The target is the YdhG-like domain-containing protein from Occultella.

Target sequence: MGGRVEDVTGGLDAPVREIVQRLRDLVAGTIPQVLEEPDPASGLIGYSFKPGTYTFLVAGIAPHTAHVNLMFARGAELADHDPGELLEGTGKRARHIRFVTATDVDRPGIQELLAEAARRTPRP

Starting nanobody (VHH), numbered sequentially rather than by an antibody scheme: QLQLVESGGGLVQAGGSLRLSCTASGSAFSMGWFRQGPGKEREFVAVIFIELDFTYYVDSVKGRFTISRDNAKNTLYLQMNSLKSEDTAVYYCAAREADSRSYVYWGKGTRVTVSS

Modelled complex:
Amino acid sequence: MGGRVEDVTGGLDAPVREIVQRLRDLVAGTIPQVLEEPDPASGLIGYSFKPGTYTFLVAGIAPHTAHVNLMFARGAELADHDPGELLEGTGKRARHIRFVTATDVDRPGIQELLAEAARRTPRP
Amino acid sequence: QLQLVESGGGLVQAGGSLRLSCTASGSAFSMGWFRQGPGKEREFVAVIFIELDFTYYVDSVKGRFTISRDNAKNTLYLQMNSLKSEDTAVYYCAAREADSRSYVYWGKGTRVTVSS
Repeated sequence: MGGRVEDVTGGLDAPVREIVQRLRDLVAGTIPQVLEEPDPASGLIGYSFKPGTYTFLVAGIAPHTAHVNLMFARGAELADHDPGELLEGTGKRARHIRFVTATDVDRPGIQELLAEAARRTPRP
Repeated sequence: QLQLVESGGGLVQAGGSLRLSCTASGSAFSMGWFRQGPGKEREFVAVIFIELDFTYYVDSVKGRFTISRDNAKNTLYLQMNSLKSEDTAVYYCAAREADSRSYVYWGKGTRVTVSS
């Protein structure tokens, strides 16, 4: 039995929890085969095609006190698919999009980035 | 099988700094720091997802603590700056295997005491 989403989100203020829920719906709607993997020990929610490796990891939800980041494991590869310049970060691979309000989830381009991230991720 | 050994704890005045080290006997999927203050449950502090070079912190330490890793030495660090009395705790290094949903390898801990 893995962790539960409520174990990640239960301590969040309501506006942050709403952003998390909106992002969960968006990821599941965009990538229906993806596995949702709550990680209460680290406070994160992962999305992969097979748990436990970076090879199959697509994205993650990283809540903070007043905002939420949607992390893309292969975000550095997605720049050509990000005309809205939504992606932030300077790491070698990962990038993220910052969400401060629930309506930030409605910005154009997020769904296309998720779809492209999924397409670039190997299947087991 | 994976052995974790922490060091670097001690007594420090508020506003001071310490660097904790954790030497691992091998590699892990992710490694992190947890802490347990007096009379409190163990809580998450920071994690590094090693191959992503992705780090994540509990908000109460963000901007003050930095997690890092020396891959050549299999050593995890926690640089703790601007220490506060509420940072007083036993700090544990932890690691998990690639297909584990929980941290299964734990060090014995190193005590940090922040005096006012």

All structures here are computer models, and the binding outcomes drawn from them are predictions, not measurements.

We begin with F49T/Y56F. Binder Phe49 rests against target Leu44 and Tyr54. Binder Tyr56 lies across target Ser42 to Leu44 and Ala62 to His64, hydrogen bonding to the Pro63 backbone. The variant is predicted to perform far worse than the starting design, which remains our template, the best design so far. It cannot be placed reliably on the target. Losing a ring at 49, a hydroxyl at 56, or both could be responsible.

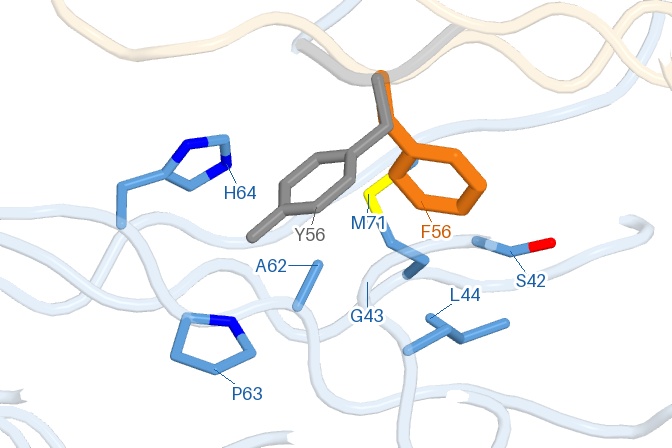
Y56F, with the old side chain in gray, the new one in orange, and target residues including Leu44, Pro63 and His64 in blue. Each close-up shows one of several predicted models, with close polar atoms joined by dashes; the description keeps to bonds found in a majority of the models.

R101V replaces a binder arginine that only brushes target Gly2, Glu37, Asp39 and Pro51. In predicted binding, the advantage goes to the variant. Val101 settles against target Gly2, and binder Ala98 meets target Gly52. Perhaps a compact side chain serves better than a long, flexible one that forms no steady salt bridge. R101V enters the template.

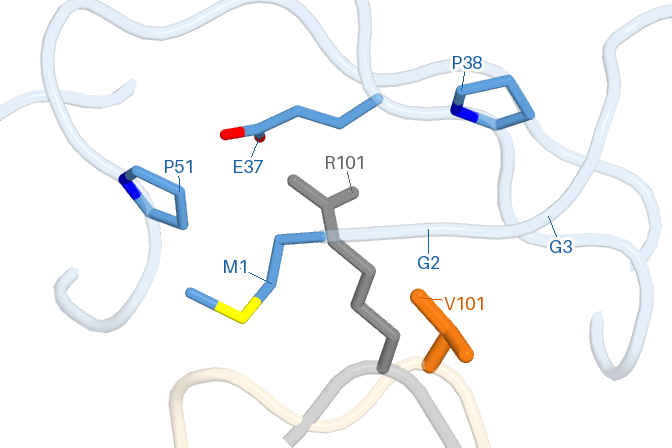
R101V beside target Gly2, Glu37 and Pro51.

F54V shrinks a binder side chain that leans on target Met71. We can mark this variant as probably a much worse binder. No dependable bound arrangement emerges, but aromatic rings pair well with methionine, and valine may be too short to reach it.

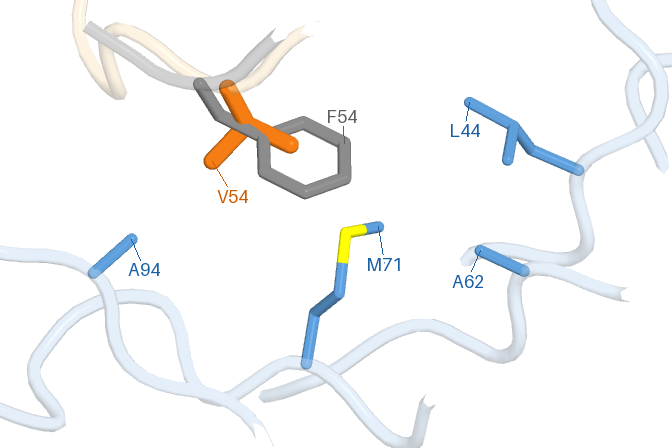
F54V near target Met71 and Ala94.

Y56K puts lysine where binder Tyr56 contacts target Leu44, Ala62, Pro63 and His64 and bonds to the Pro63 backbone. The variant is predicted to bind far more weakly than the template. Its position on the target is uncertain, so we can only infer that a flexible, charged chain substitutes poorly for the ring and hydroxyl.

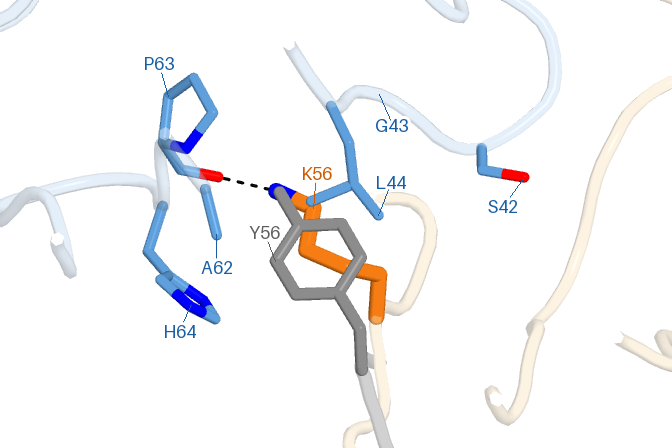
Y56K with target Leu44, Ala62, Pro63 and His64.

In L52I/S102G, binder Leu52 starts out touching target Tyr54, Leu57 and Ala73, while binder Ser102 has no lasting contact. Predicted affinity rises above the template's. Ile52 keeps target Tyr54 and Ala73, trades Leu57 for Met71, Arg93 and Ala94, and bonds backbone to backbone with Ala94. Gly102 has no steady partner either. The new packing suggests that isoleucine fits better, but the swaps are not tested separately. Both are carried forward.

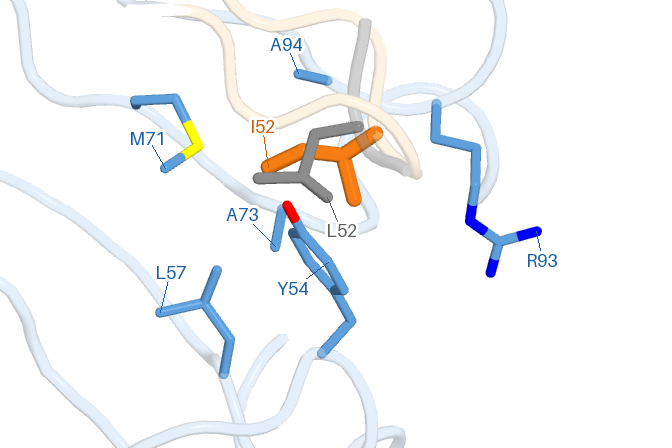
L52I among target Tyr54, Leu57, Met71, Ala73, Arg93 and Ala94.

F49I changes the binder ring lying against target Leu44 and Tyr54. In the model, this variant performs worse than the template. Ile49 merely grazes target Leu57, and binder Phe29 and Ile50 lose their backbone hydrogen bonds to target Tyr54. The ring may hold that tyrosine in position for its other partners.

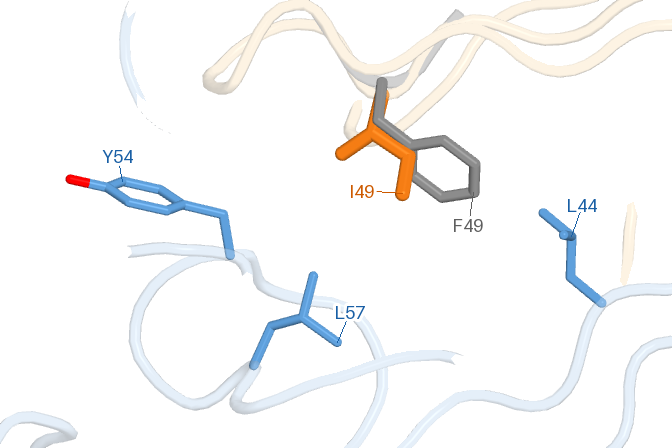
F49I with target Leu44, Tyr54 and Leu57.

V104L lengthens a binder residue that has no persistent contact with the target. The predicted advantage lies with the variant. Leu104 only skims target Ala41, but the backbones of binder Glu51 and Asp99 gain hydrogen bonds to target Tyr54 and Gly52, respectively, while some packing elsewhere is lost. The benefit may therefore be indirect. V104L joins the template.

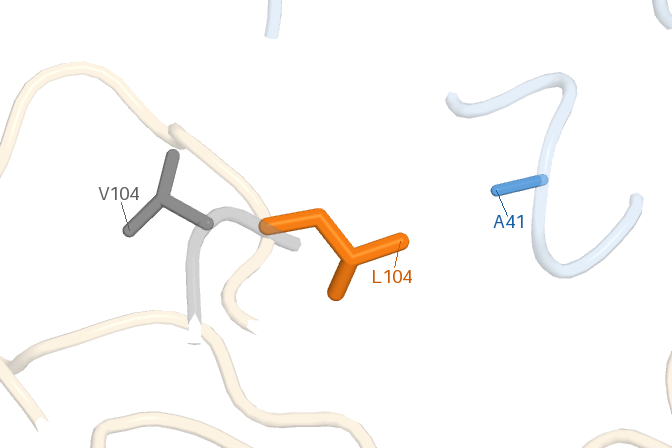
V104L beside target Ala41.

F29L alters binder Phe29, which covers target Gly52, Thr53 and Tyr54 and bonds to that tyrosine through its backbone. We note it as a worse binder by prediction. Leu29 retains only the contact with target Gly52, suggesting that a smaller hydrophobic group cannot span this stretch.

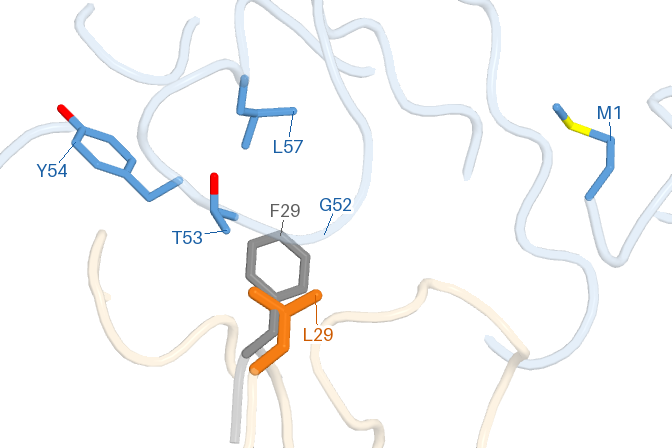
F29L near target Gly52, Thr53 and Tyr54.

E51D/I52L changes two binder neighbors. Glu51 touches target Tyr54 and Arg93, with a backbone hydrogen bond to the first and a salt bridge to the second. Ile52 contacts both, plus target Met71, Ala73 and Ala94. The variant is expected to bind far more weakly than the template. Asp51 has a backbone bond to target Arg93 but no salt bridge, and Leu52 reaches only target Tyr54 and Ala73. Either the shorter acid or the shifted branch could be the cause.

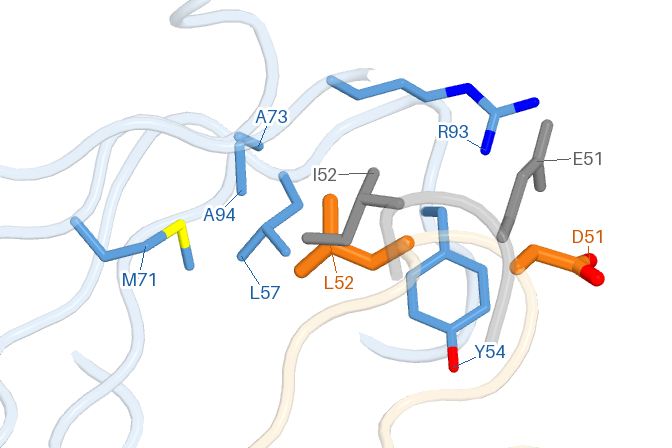
E51D/I52L with target Tyr54, Ala73 and Arg93.

D99E extends binder Asp99, whose backbone bonds to that of target Gly52. Computed affinity stays about level, and the template is kept. Glu99 preserves the bond and adds contact with target Thr53, while binder Glu51 loses its salt bridge. A main-chain bond plausibly depends little on side-chain length.

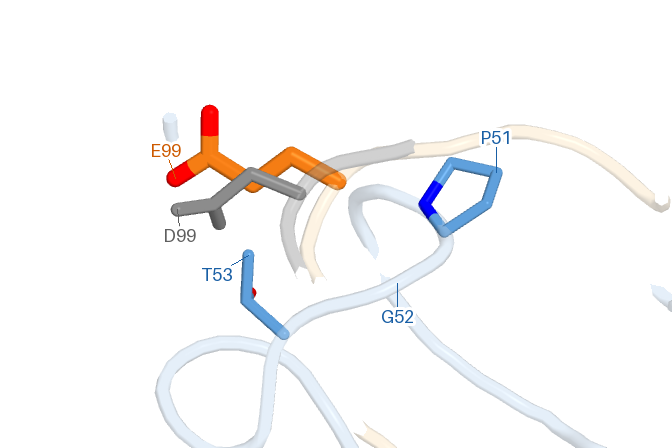
D99E beside target Pro51, Gly52 and Thr53.

R96Y replaces the binder arginine that forms a salt bridge with target Asp39. The variant is predicted to perform far worse than the template. Tyr96 still touches and hydrogen bonds to that aspartate, so the positive charge is probably what matters.

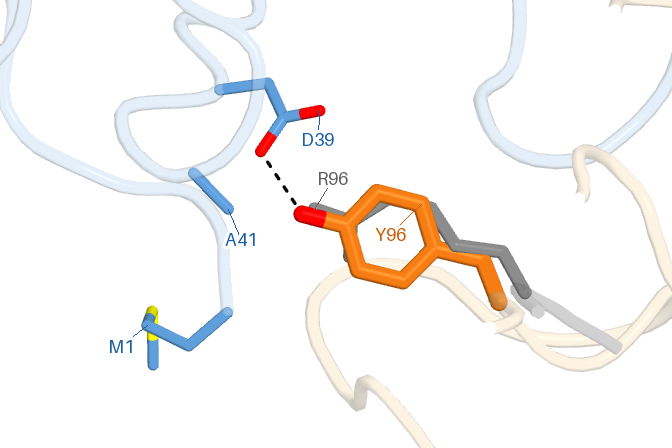
R96Y near target Asp39 and Ala41.

F29N puts a small amide in place of the binder ring spanning target Gly52 to Tyr54. In computed binding, the template has a large advantage. Asn29 only hydrogen bonds to the target Gly52 backbone, and binder Ile50, Glu51 and Asp99 lose their backbone bonds to this stretch. One polar bond apparently cannot replace broad packing.

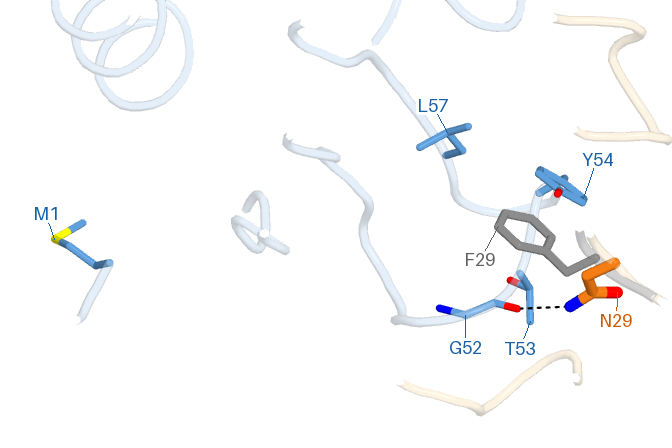
F29N with target Gly52, Thr53 and Tyr54.

Y56K is now made on the current template, where binder Tyr56 still meets target Leu44 and Ala62 to His64. It is again predicted to be a much worse binder. This time Lys56 is placed along target Leu44, Ala62 and His64, bonding to the Ser42 and Gly43 backbones. It misses target Pro63, and the new bonds seem not to make up for the tyrosine's fit.

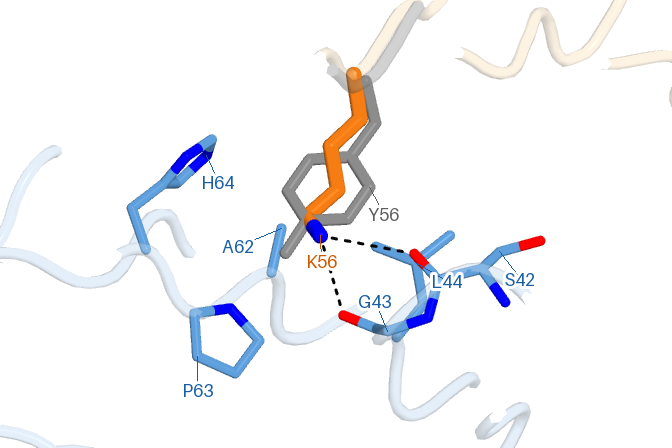
Y56K among target Ser42, Gly43, Leu44 and Pro63.

In I50L/A98G, binder Ile50 bonds through its backbone to target Tyr54, and binder Ala98 hardly reaches target Gly52. Variant and template are predicted to bind about equally, so the template stands. Leu50 keeps the bond and Gly98 stays marginal, as we might expect if neither side chain does much at the interface.

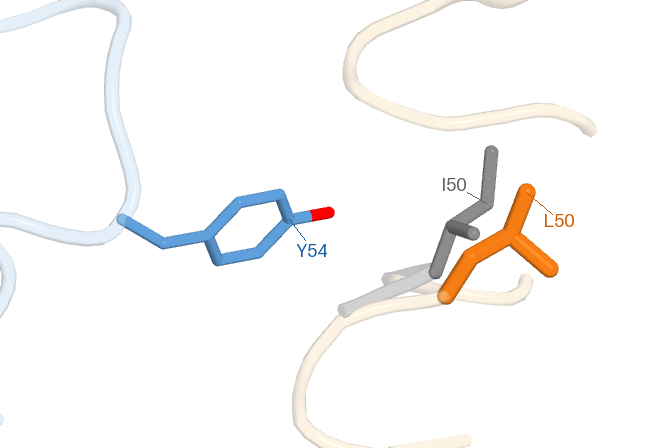
I50L beside target Tyr54.

F29Q exchanges the binder ring over target Gly52, Thr53 and Tyr54 for glutamine. Predicted affinity sinks below the template's. Gln29 touches target Gly52 and bonds to its backbone, but leaves Thr53 and Tyr54. Like leucine, it retains some packing, which may explain why both cost less than asparagine.

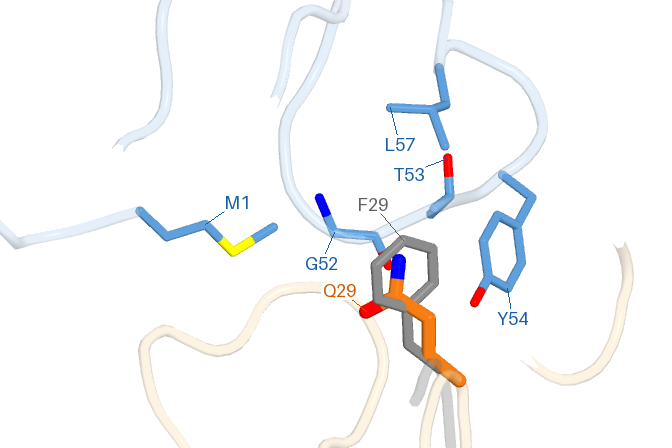
F29Q near target Gly52, Thr53 and Tyr54.

I52Y/A98F adds two rings to the binder. Ile52 sits among target Tyr54, Met71, Ala73, Arg93 and Ala94, while Ala98 just grazes target Gly52. The modelled variant performs far worse than the template. Tyr52 bonds to the target Tyr54 backbone and gains Leu57 but gives up Met71 and Ala94, and Phe98 leans on target Tyr54. The added bulk may fit poorly, though we cannot single out either swap.

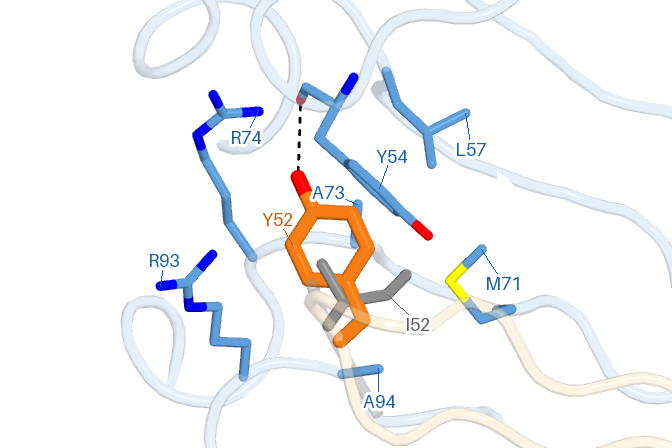
I52Y among target Tyr54, Leu57, Met71, Ala73 and Arg93.

I52V trims one carbon from the same binder isoleucine, between target Tyr54, Met71 and Ala94. Predicted binding is roughly a tie, and the template keeps isoleucine. Val52 touches only target Tyr54 and Ala73, and binder Phe29 and Ile50 lose their hold on that tyrosine. The contacts do not explain why these losses are tolerated, although valine does share isoleucine's branching at the beta carbon.

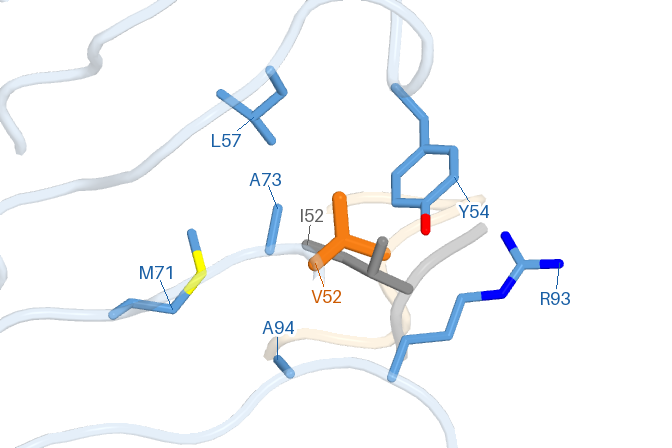
I52V with target Tyr54, Met71, Ala73 and Ala94.

V47T introduces a hydroxyl at binder Val47, which lightly brushes target Ser42 and Leu44. The prediction marks it as a worse binder. Thr47 still skims target Leu44, and the contacts offer no clear reason for the decline.

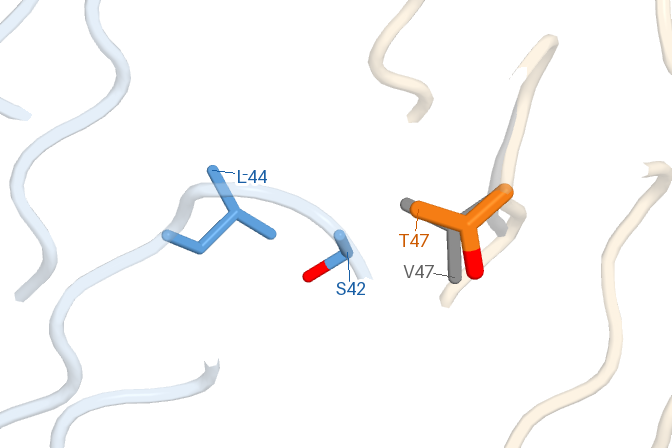
V47T near target Ser42 and Leu44.

S100T/L104V changes binder Ser100 and Leu104, in faint contact with target Gly52 and Ala41, respectively. The variant is predicted to bind more weakly than the template. Thr100 remains peripheral, and Val104 has no steady partner. Undoing V104L is a likely cause, since that swap helped on its own, but Thr100 may contribute.

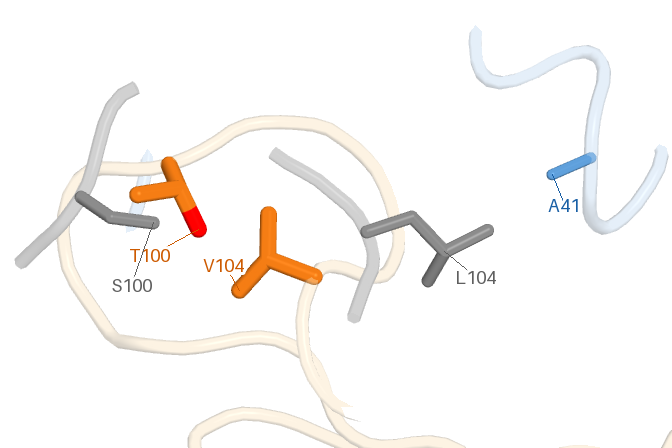
S100T/L104V with target Ala41.

The best design overall carries L52I/R101V/S102G/V104L. It is predicted to bind far better than the starting nanobody, and its interface is modelled with confidence.

Final sequence: QLQLVESGGGLVQAGGSLRLSCTASGSAFSMGWFRQGPGKEREFVAVIFIEIDFTYYVDSVKGRFTISRDNAKNTLYLQMNSLKSEDTAVYYCAAREADSVGYLYWGKGTRVTVSS

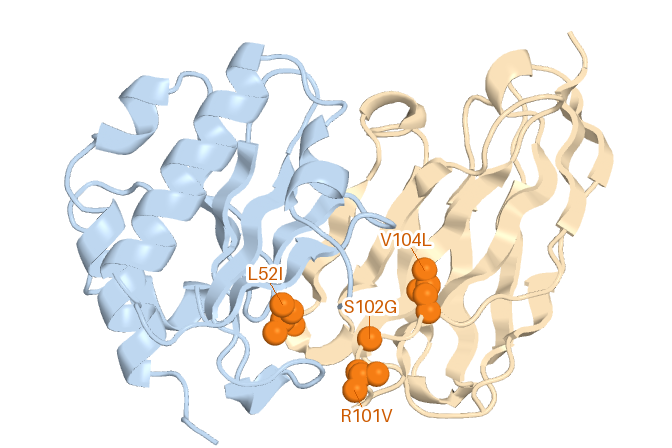
The final complex, with the target in pale blue, the binder in pale orange, and side chains that differ from the start as orange spheres.

The predictions favor a binder with an aromatic core: Phe29 over target Gly52 to Tyr54, Phe49 against target Leu44 and Tyr54, Phe54 on target Met71, and Tyr56 bonding to the target Pro63 backbone. They also favor a positive side chain, Arg96, opposite target Asp39, and a compact, beta-branched hydrophobic residue at binder position 52. Binder Glu51 pairs with target Arg93, though variants that lose this salt bridge can tie, and binder Asp59 bonds to target His64 and Thr65, though it is never varied.

At the binder's rim, the predictions prefer Val101 and Leu104 and tolerate conservative swaps at 50, 98 and 99. They argue against replacing the core rings with aliphatic or polar side chains, removing the charge at 96, putting threonine at 47, or adding rings at 52 and 98 together. A new hydrogen bond should not be expected to repay the loss of a well-fitted ring.